# Side-chain swaps in a minibinder against a DUF1569 protein

The target is a DUF1569 domain-containing protein from Salibacter.

Target sequence: MTVDIHNKRKKAIDQLRSLSESAKPVFGIMTPQHMIEHLGETIIMSNGKVELPLMVEESNARATKEKIIDGEAPIPKGVVQPGSDRKLKELRFKSLKEAIDKLEKGLEAFDDYFINNPNSKPMHPIMGNLNHSEWIVFHNKHFKHHFEQFELLK

Starting binder: SEEEAMEKTLEKYRSFDKEEKYIFFSLVRTMMKEAGAFGPKDINKGALELAEIVKEDVEKLKEEEKQ

A model of the two together, with the target as the first chain:
Amino acid sequence: MTVDIHNKRKKAIDQLRSLSESAKPVFGIMTPQHMIEHLGETIIMSNGKVELPLMVEESNARATKEKIIDGEAPIPKGVVQPGSDRKLKELRFKSLKEAIDKLEKGLEAFDDYFINNPNSKPMHPIMGNLNHSEWIVFHNKHFKHHFEQFELLK
Amino acid sequence: SEEEAMEKTLEKYRSFDKEEKYIFFSLVRTMMKEAGAFGPKDINKGALELAEIVKEDVEKLKEEEKQ
Repeated sequence: MTVDIHNKRKKAIDQLRSLSESAKPVFGIMTPQHMIEHLGETIIMSNGKVELPLMVEESNARATKEKIIDGEAPIPKGVVQPGSDRKLKELRFKSLKEAIDKLEKGLEAFDDYFINNPNSKPMHPIMGNLNHSEWIVFHNKHFKHHFEQFELLK
Repeated sequence: SEEEAMEKTLEKYRSFDKEEKYIFFSLVRTMMKEAGAFGPKDINKGALELAEIVKEDVEKLKEEEKQ
């Protein structure tokens, strides 16, 4: 099963709305609401609201983009590293429903941004500048990664 | 240049309202962790400096809210 946030957005959002607030991730420590707020923040990098700089060497960003955007590699599942911060972030919204509503609005803003800026290439801090279709590939893979985290793919 | 990109980023950050600053910092934290999955030495020195500046600013904003 695939995730298509561009052509099958309603299906993806409906699957998220099926989550219980108490659902447990099969990897990592996120609750459903933490995961959804994380997805929403990542959309914000691509919808003109907040712009981050490239954070890695350009040649490394190019290699990562080739594997994940141009190629078939999935988003890596996290590996616990010594000394890494494992705290959950504070939640921004009062409920899971509100978080999903905000994510849906963020996706609408993503669409509107590229309607008004069709040649824009917003910066992905790890993969470099991505155009509209490349951001859709990233978001599809990123949503799929977290759908797997909560067993939303069959 | 990289220095010019970081300076422009910081200028833009300073123009953000409080909610935007919190989102920006949250994203910086997330991207620093995800970049770490590829190795800590991959992160730009400028990005490390930016992250520290933003972290200190956000911590001050949060402290002021608790007054």

All structures and changes in binding described here are computed predictions, not measurements.

## 1. Lys33 to Asn

Binder Lys33, in helix 2, hydrogen-bonds to the backbone of target Asp85. Swapping it for Asn is predicted to leave an equally good binder, and the starting sequence remains the working design. Asn keeps the bond and adds contact with target Ser84, so a neutral donor appears sufficient here.

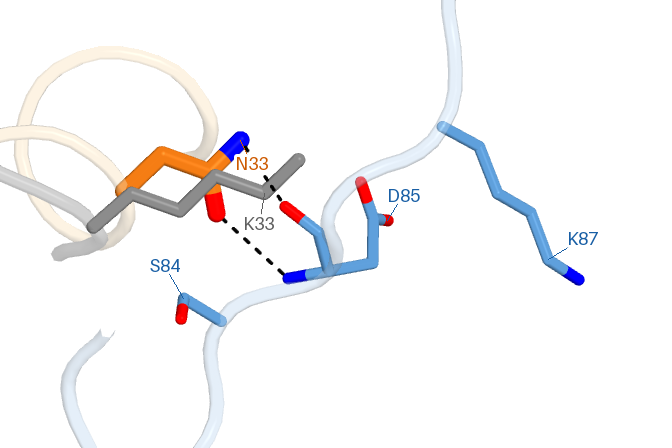
Lys33 to Asn near target Ser84, Asp85 and Lys87, with the old side chain gray, the new one orange and target residues blue. Here and below, any dashes link polar atoms that lie close in one sampled model; the description keeps to bonds found in a majority of the models.

## 2. Asn44 to Leu

Binder Asn44, in the loop after helix 2, hydrogen-bonds to the backbone of target Leu54 and meets target Met55 through packing and a main-chain hydrogen bond. Predicted binding improves with Leu, and this variant becomes the working design. Leu gives up the bond to Leu54 but keeps the main-chain pairing and lies along target Met55, Val56 and Glu57. The broader nonpolar contact probably outweighs the lost bond.

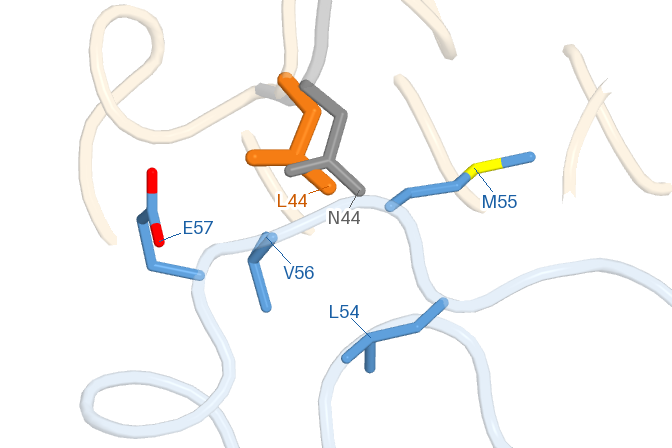
Asn44 to Leu beside target Leu54, Met55, Val56 and Glu57.

## 3. Leu27 to Val, Ala47 to Leu

Binder Leu27, midway along helix 2, sits against target Glu41, Met45, Val50 and Leu52, while Ala47 in helix 3 touches target Met55. The variant is predicted to bind far worse and is dropped. Val reaches only Met45 and Leu52, Leu47 finds no new partner, and binder Leu44 loses its main-chain bond. An underfilled site at 27 or crowding at 47 could be responsible.

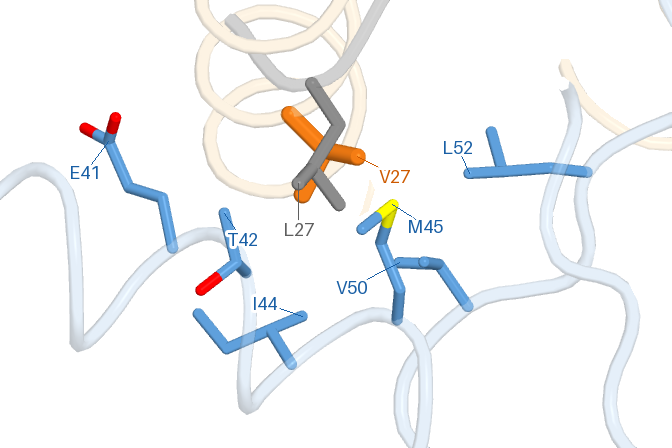
Leu27 to Val among target Glu41, Met45, Val50 and Leu52.

## 4. Asp42 to Thr

Binder loop residue Asp42 only grazes target Met55, Val56 and Glu57. Thr leaves predicted binding about the same and is not adopted. Its contacts are equally faint, suggesting that this position contributes little.

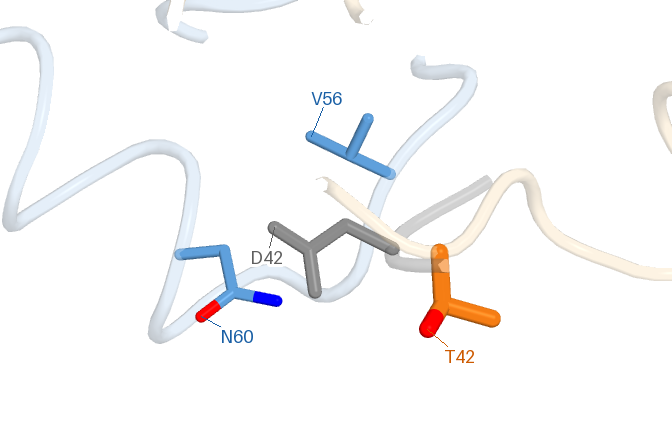
Asp42 to Thr near target Val56 and Asn60.

## 5. Phe24 to Asp

Binder Phe24, in helix 2, rests on target Val50 and Leu52. Predicted binding deteriorates sharply with Asp, and the swap is rejected. The binder can no longer be placed reliably on the target. A short carboxylate would cover little of this nonpolar patch and be costly to remove from water.

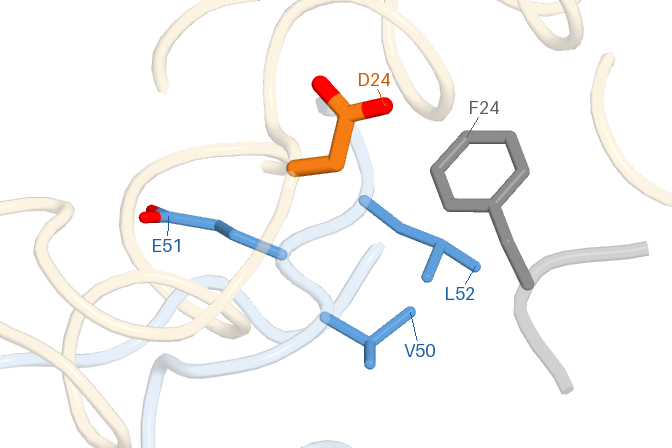
Phe24 to Asp near target Val50, Glu51 and Leu52, with the variant overlaid on the earlier pose.

## 6. Val28 to Thr, Met31 to Glu, Ala35 to Leu, Leu44 to Met

In the binder, Val28 contacts target Leu52 and Met55; Met31, target Met45, Met55 and Pro125; Ala35, target Ile126; and Leu44, target Met55 through Glu57. The variant is discarded, with far weaker predicted binding. Its placement is too uncertain to assign contacts. Adding a hydroxyl and a charge to a hydrophobic face is a plausible cause, though no swap is isolated.

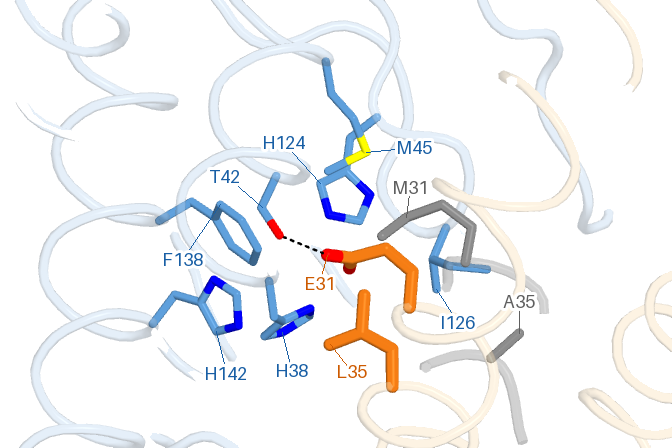
Met31 to Glu and Ala35 to Leu, with target His38, Thr42, Met45 and Ile126.

## 7. Thr9 to Ala, Phe16 to Tyr

Binder Thr9, in helix 1, touches target Pro53, and Phe16, in the following loop, touches target Val50. The swaps yield a binder predicted to be stronger, and both enter the working design. Both contacts persist, Tyr adds a hydrogen bond to the backbone of target Glu51, and binder Glu20 and Ile23 gain contact with Val50. The added hydroxyl may anchor the edge of this patch, although Ala9 could also contribute.

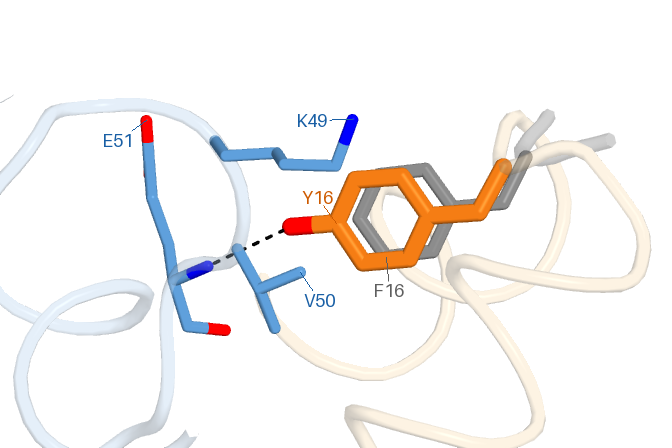
Phe16 to Tyr beside target Lys49, Val50 and Glu51.

## 8. Arg29 to Glu, Ala37 to Ile

In binder helix 2, Arg29 has no consistent target partner and Ala37 just brushes target Pro76. Modelled binding falls steeply, so the pair is rejected. The binder shifts, bringing Glu29 against target Lys89 and Ile37 against target Ile75. Binder Glu19 loses its salt bridge to target Arg92, and Ile23 leaves target Ile44. These losses may account for the decline, but the contacts do not explain the shift itself.

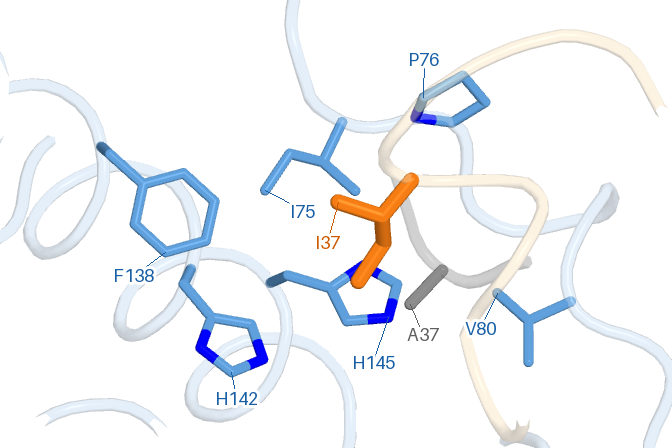
Ala37 to Ile near target Ile75, Pro76 and Val80, with the old binder overlaid on the new pose.

## 9. Thr30 to Asp, Met31 to Ala, Pro40 to Ala, Lys41 to Gly

Binder Thr30 hydrogen-bonds to target Lys89, and Met31 contacts target Met45, Met55, Pro125 and Ile126. Binder loop residues Pro40 and Lys41 have no lasting contacts. The variant is predicted to bind better and becomes the working design.

Asp30 forms a salt bridge with target Lys89 and a hydrogen bond with target His38, despite lying near the like charge of target Glu41. Ala31 keeps its predecessor's partners except Met45. Ala40 touches target Val56 and bonds through its backbone to target Asn60, which Gly41 skims. Binder Lys33 also gains a salt bridge to target Asp85. Better charge pairing and a more pliable loop may both help, but the credit cannot be divided.

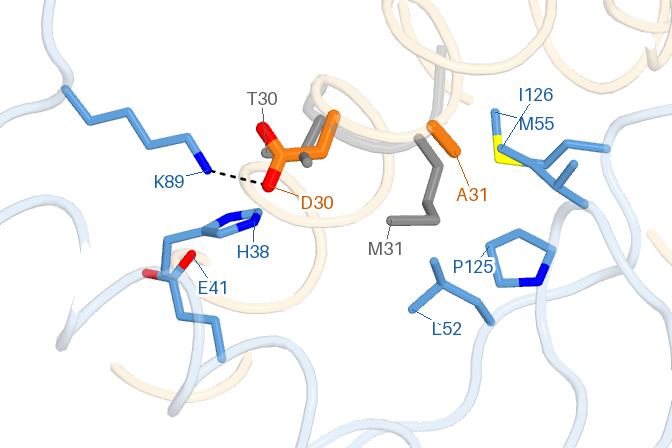
Thr30 to Asp and Met31 to Ala, with target His38, Glu41, Met55, Lys89, Pro125 and Ile126.

## 10. Lys12 to Arg, Glu19 to Asp, Leu27 to Phe, Glu34 to Asp

Binder Lys12 and Glu19 form salt bridges with target Glu51 and Arg92, respectively. Leu27 contacts target Glu41, Met45 and Leu52, and Glu34 touches target Val79. The swaps leave a binder predicted to be weaker and are not kept. Both bridges survive and Phe adds target Thr42, but Asp34 scarcely reaches Val79. Binder Val28 loses target Leu52, and binder Lys62 its bridge to target Glu90. The ring may displace neighbouring packing.

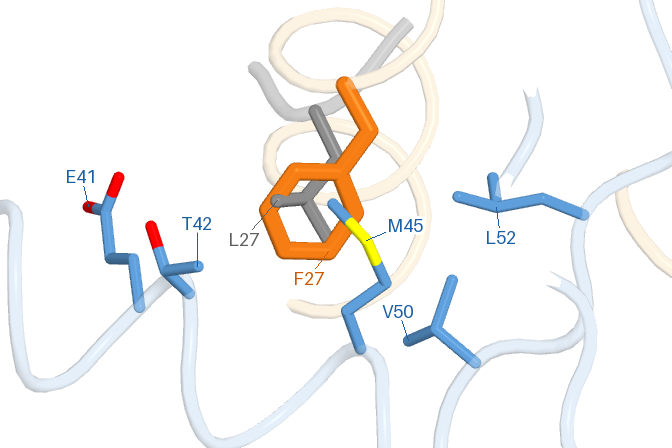
Leu27 to Phe among target Glu41, Thr42, Met45, Val50 and Leu52.

## 11. Ala37 to Ile

Binder Ala37 now lies against target Gly78 and Val79. With Ile alone, predicted binding remains comparable, and Ala stays. Ile contacts target Pro76 and Gly78, apparently trading one small patch for another. The bulk is therefore tolerated in the present working design.

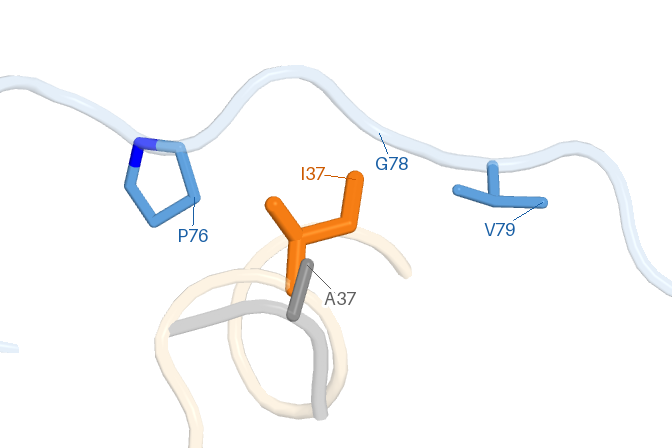
Ala37 to Ile beside target Pro76, Gly78 and Val79.

## 12. Ala37 to Pro, Asp42 to Lys

Binder Ala37 contacts target Gly78 and Val79, while Asp42 is marginally close to target Met55 and Val56. The variant shows no predicted gain or loss and is set aside. Both new residues keep the same partners. Tolerance of a charge reversal suggests again that position 42 is peripheral.

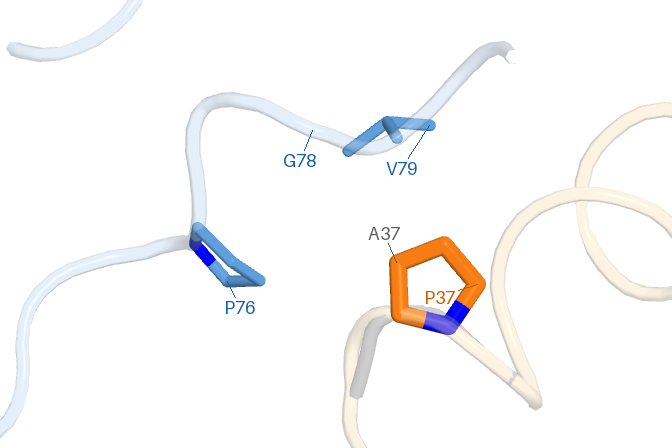
Ala37 to Pro beside target Pro76, Gly78 and Val79.

## 13. Leu27 to Phe, Asp30 to Glu, Glu34 to Ile, Ala37 to Arg

Binder Leu27 sits on target Glu41, Met45 and Leu52, and Asp30 bonds to target His38 and Lys89. Glu34 and Ala37 both touch target Val79, and Ala37 also Gly78. The resulting binder is predicted to be weaker and is rejected. Phe spreads to target Ile44 and Val50, but binder Val28 again loses Leu52. Glu30 merely rests on His38, while Ile34 and Arg37 move to target Ile126 and Pro76. Crowding at 27 and the lost polar bonds at 30 are both plausible causes.

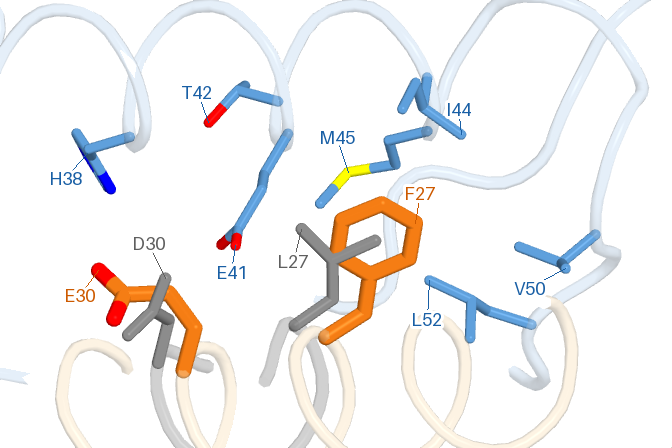
Leu27 to Phe and Asp30 to Glu, with target His38, Glu41, Ile44, Met45, Val50 and Leu52.

## 14. Glu19 to Lys, Phe24 to Leu

Binder Glu19 pairs with target Arg92, and Phe24 covers target Val50, Leu52 and Pro53. Computed binding deteriorates greatly, and neither swap is kept. Both new residues lack stable contacts, and binder Val28 and Met32 lose their packing around target Met55. Lys would be repelled by Arg92, and Leu may be too small to replace the ring.

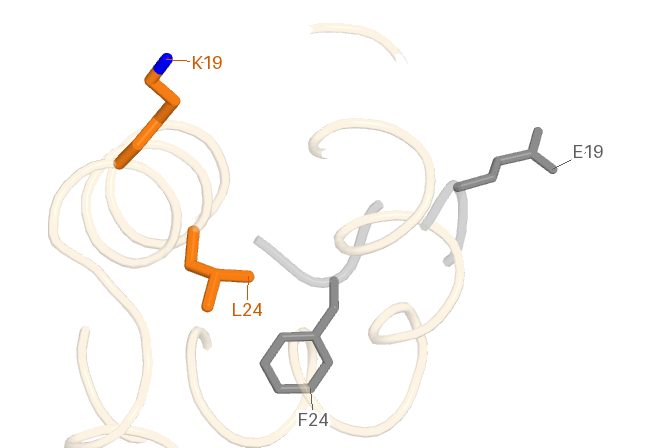
Glu19 to Lys and Phe24 to Leu, with the old binder overlaid on the new pose and no target residue near enough to draw.

## 15. Glu19 to Trp, Leu27 to Phe, Ala35 to Phe, Asp42 to Asn

Binder Glu19 bridges to target Arg92, and Leu27 contacts target Glu41, Met45 and Leu52. Ala35 grazes target Val56 and Ile126, and Asp42 grazes target Met55 and Val56. The variant is dropped, as it is predicted to bind much worse. Trp19 lies on target Ile44, Lys49 and Arg92, both Phe residues enlarge their footprints, and Asn42 stays peripheral. However, the salt bridge disappears, binder Ile23 loses Ile44 and Arg92, and Val28 again loses Leu52. The rings seem to gain contact at their neighbours' expense.

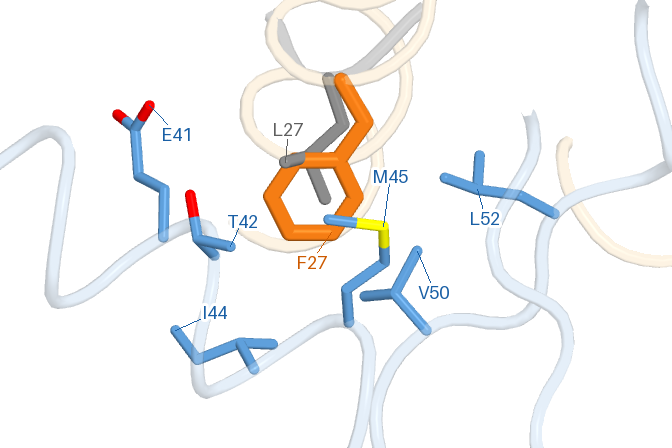
Leu27 to Phe among target Glu41, Thr42, Ile44, Met45, Val50 and Leu52.

## 16. Val28 to Met, Arg29 to Glu, Ala35 to Ser, Ala37 to Ile

Binder Val28 contacts target Leu52 and Met55, and Arg29 lies near the like-charged target Lys89. Ala35 brushes target Val56 and Ile126, while Ala37 touches target Gly78 and Val79. The swaps leave an equally good binder by prediction, and the working design is unchanged. Met28 and Ser35 keep the same partners, Glu29 hardly meets Lys89, and Ile37 contacts target Pro76 and Gly78. Glu29 and Ile37 also appear in variant 8, so their effect seems to depend on the surrounding sequence.

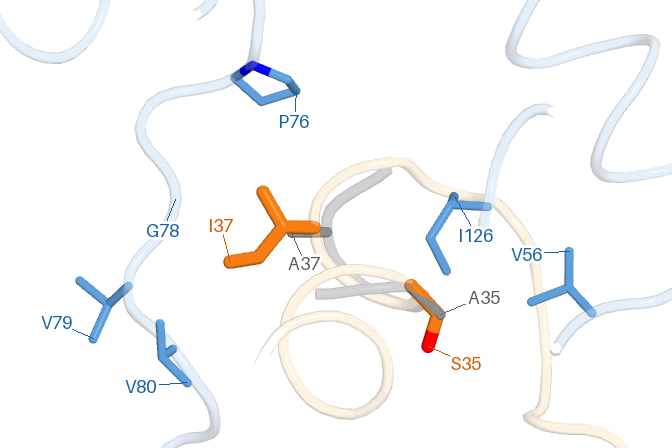
Ala35 to Ser and Ala37 to Ile, with target Val56, Pro76, Gly78, Val79 and Ile126.

## Final design and target preferences

Variant 9 is the best overall, combining its swaps with those of variants 2 and 7. It is predicted to bind far better than the starting design, with a confidently modelled interface.

Final binder: SEEEAMEKALEKYRSYDKEEKYIFFSLVRDAMKEAGAFGAGDILKGALELAEIVKEDVEKLKEEEKQ

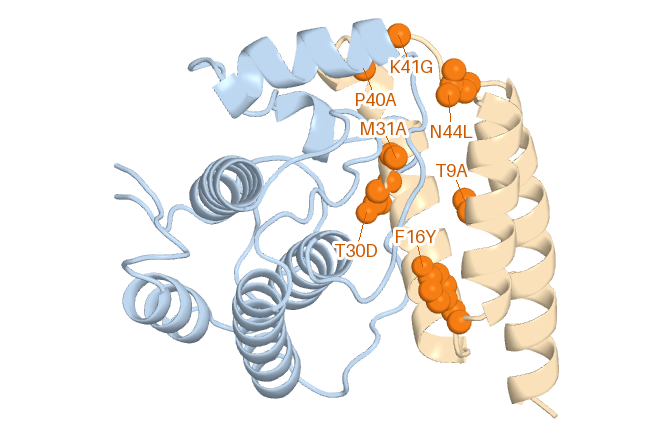
The final complex, with the target pale blue, the binder pale orange and side chains that differ from the start as orange spheres.

The predictions favor a closely fitted hydrophobic face over target Met45 and the stretch from Val50 to Val56. On the binder, this means Phe at 24, Leu at 27, a nonpolar residue at 28 and Leu at 44. Binder Phe38, never varied, covers a further patch including target Ile68, Pro76, Ile126 and Met127.

Around this face, the favored binder has an acid at 19 for target Arg92, Asp at 30 for target His38 and Lys89, and Tyr at 16 for the backbone of target Glu51. Small residues at binder positions 9, 31, 40 and 41 accompany the predicted gains, although none is tested alone. Positions 33, 37 and 42 tolerate some substitutions without benefit.

The predictions disfavor replacing binder Phe24, shrinking or enlarging Leu27, removing the acid at 19, and placing charge on the hydrophobic face. Apart from Phe24 to Asp, this evidence comes from combined swaps. Added bulk appears unhelpful when it costs neighbouring residues their contacts.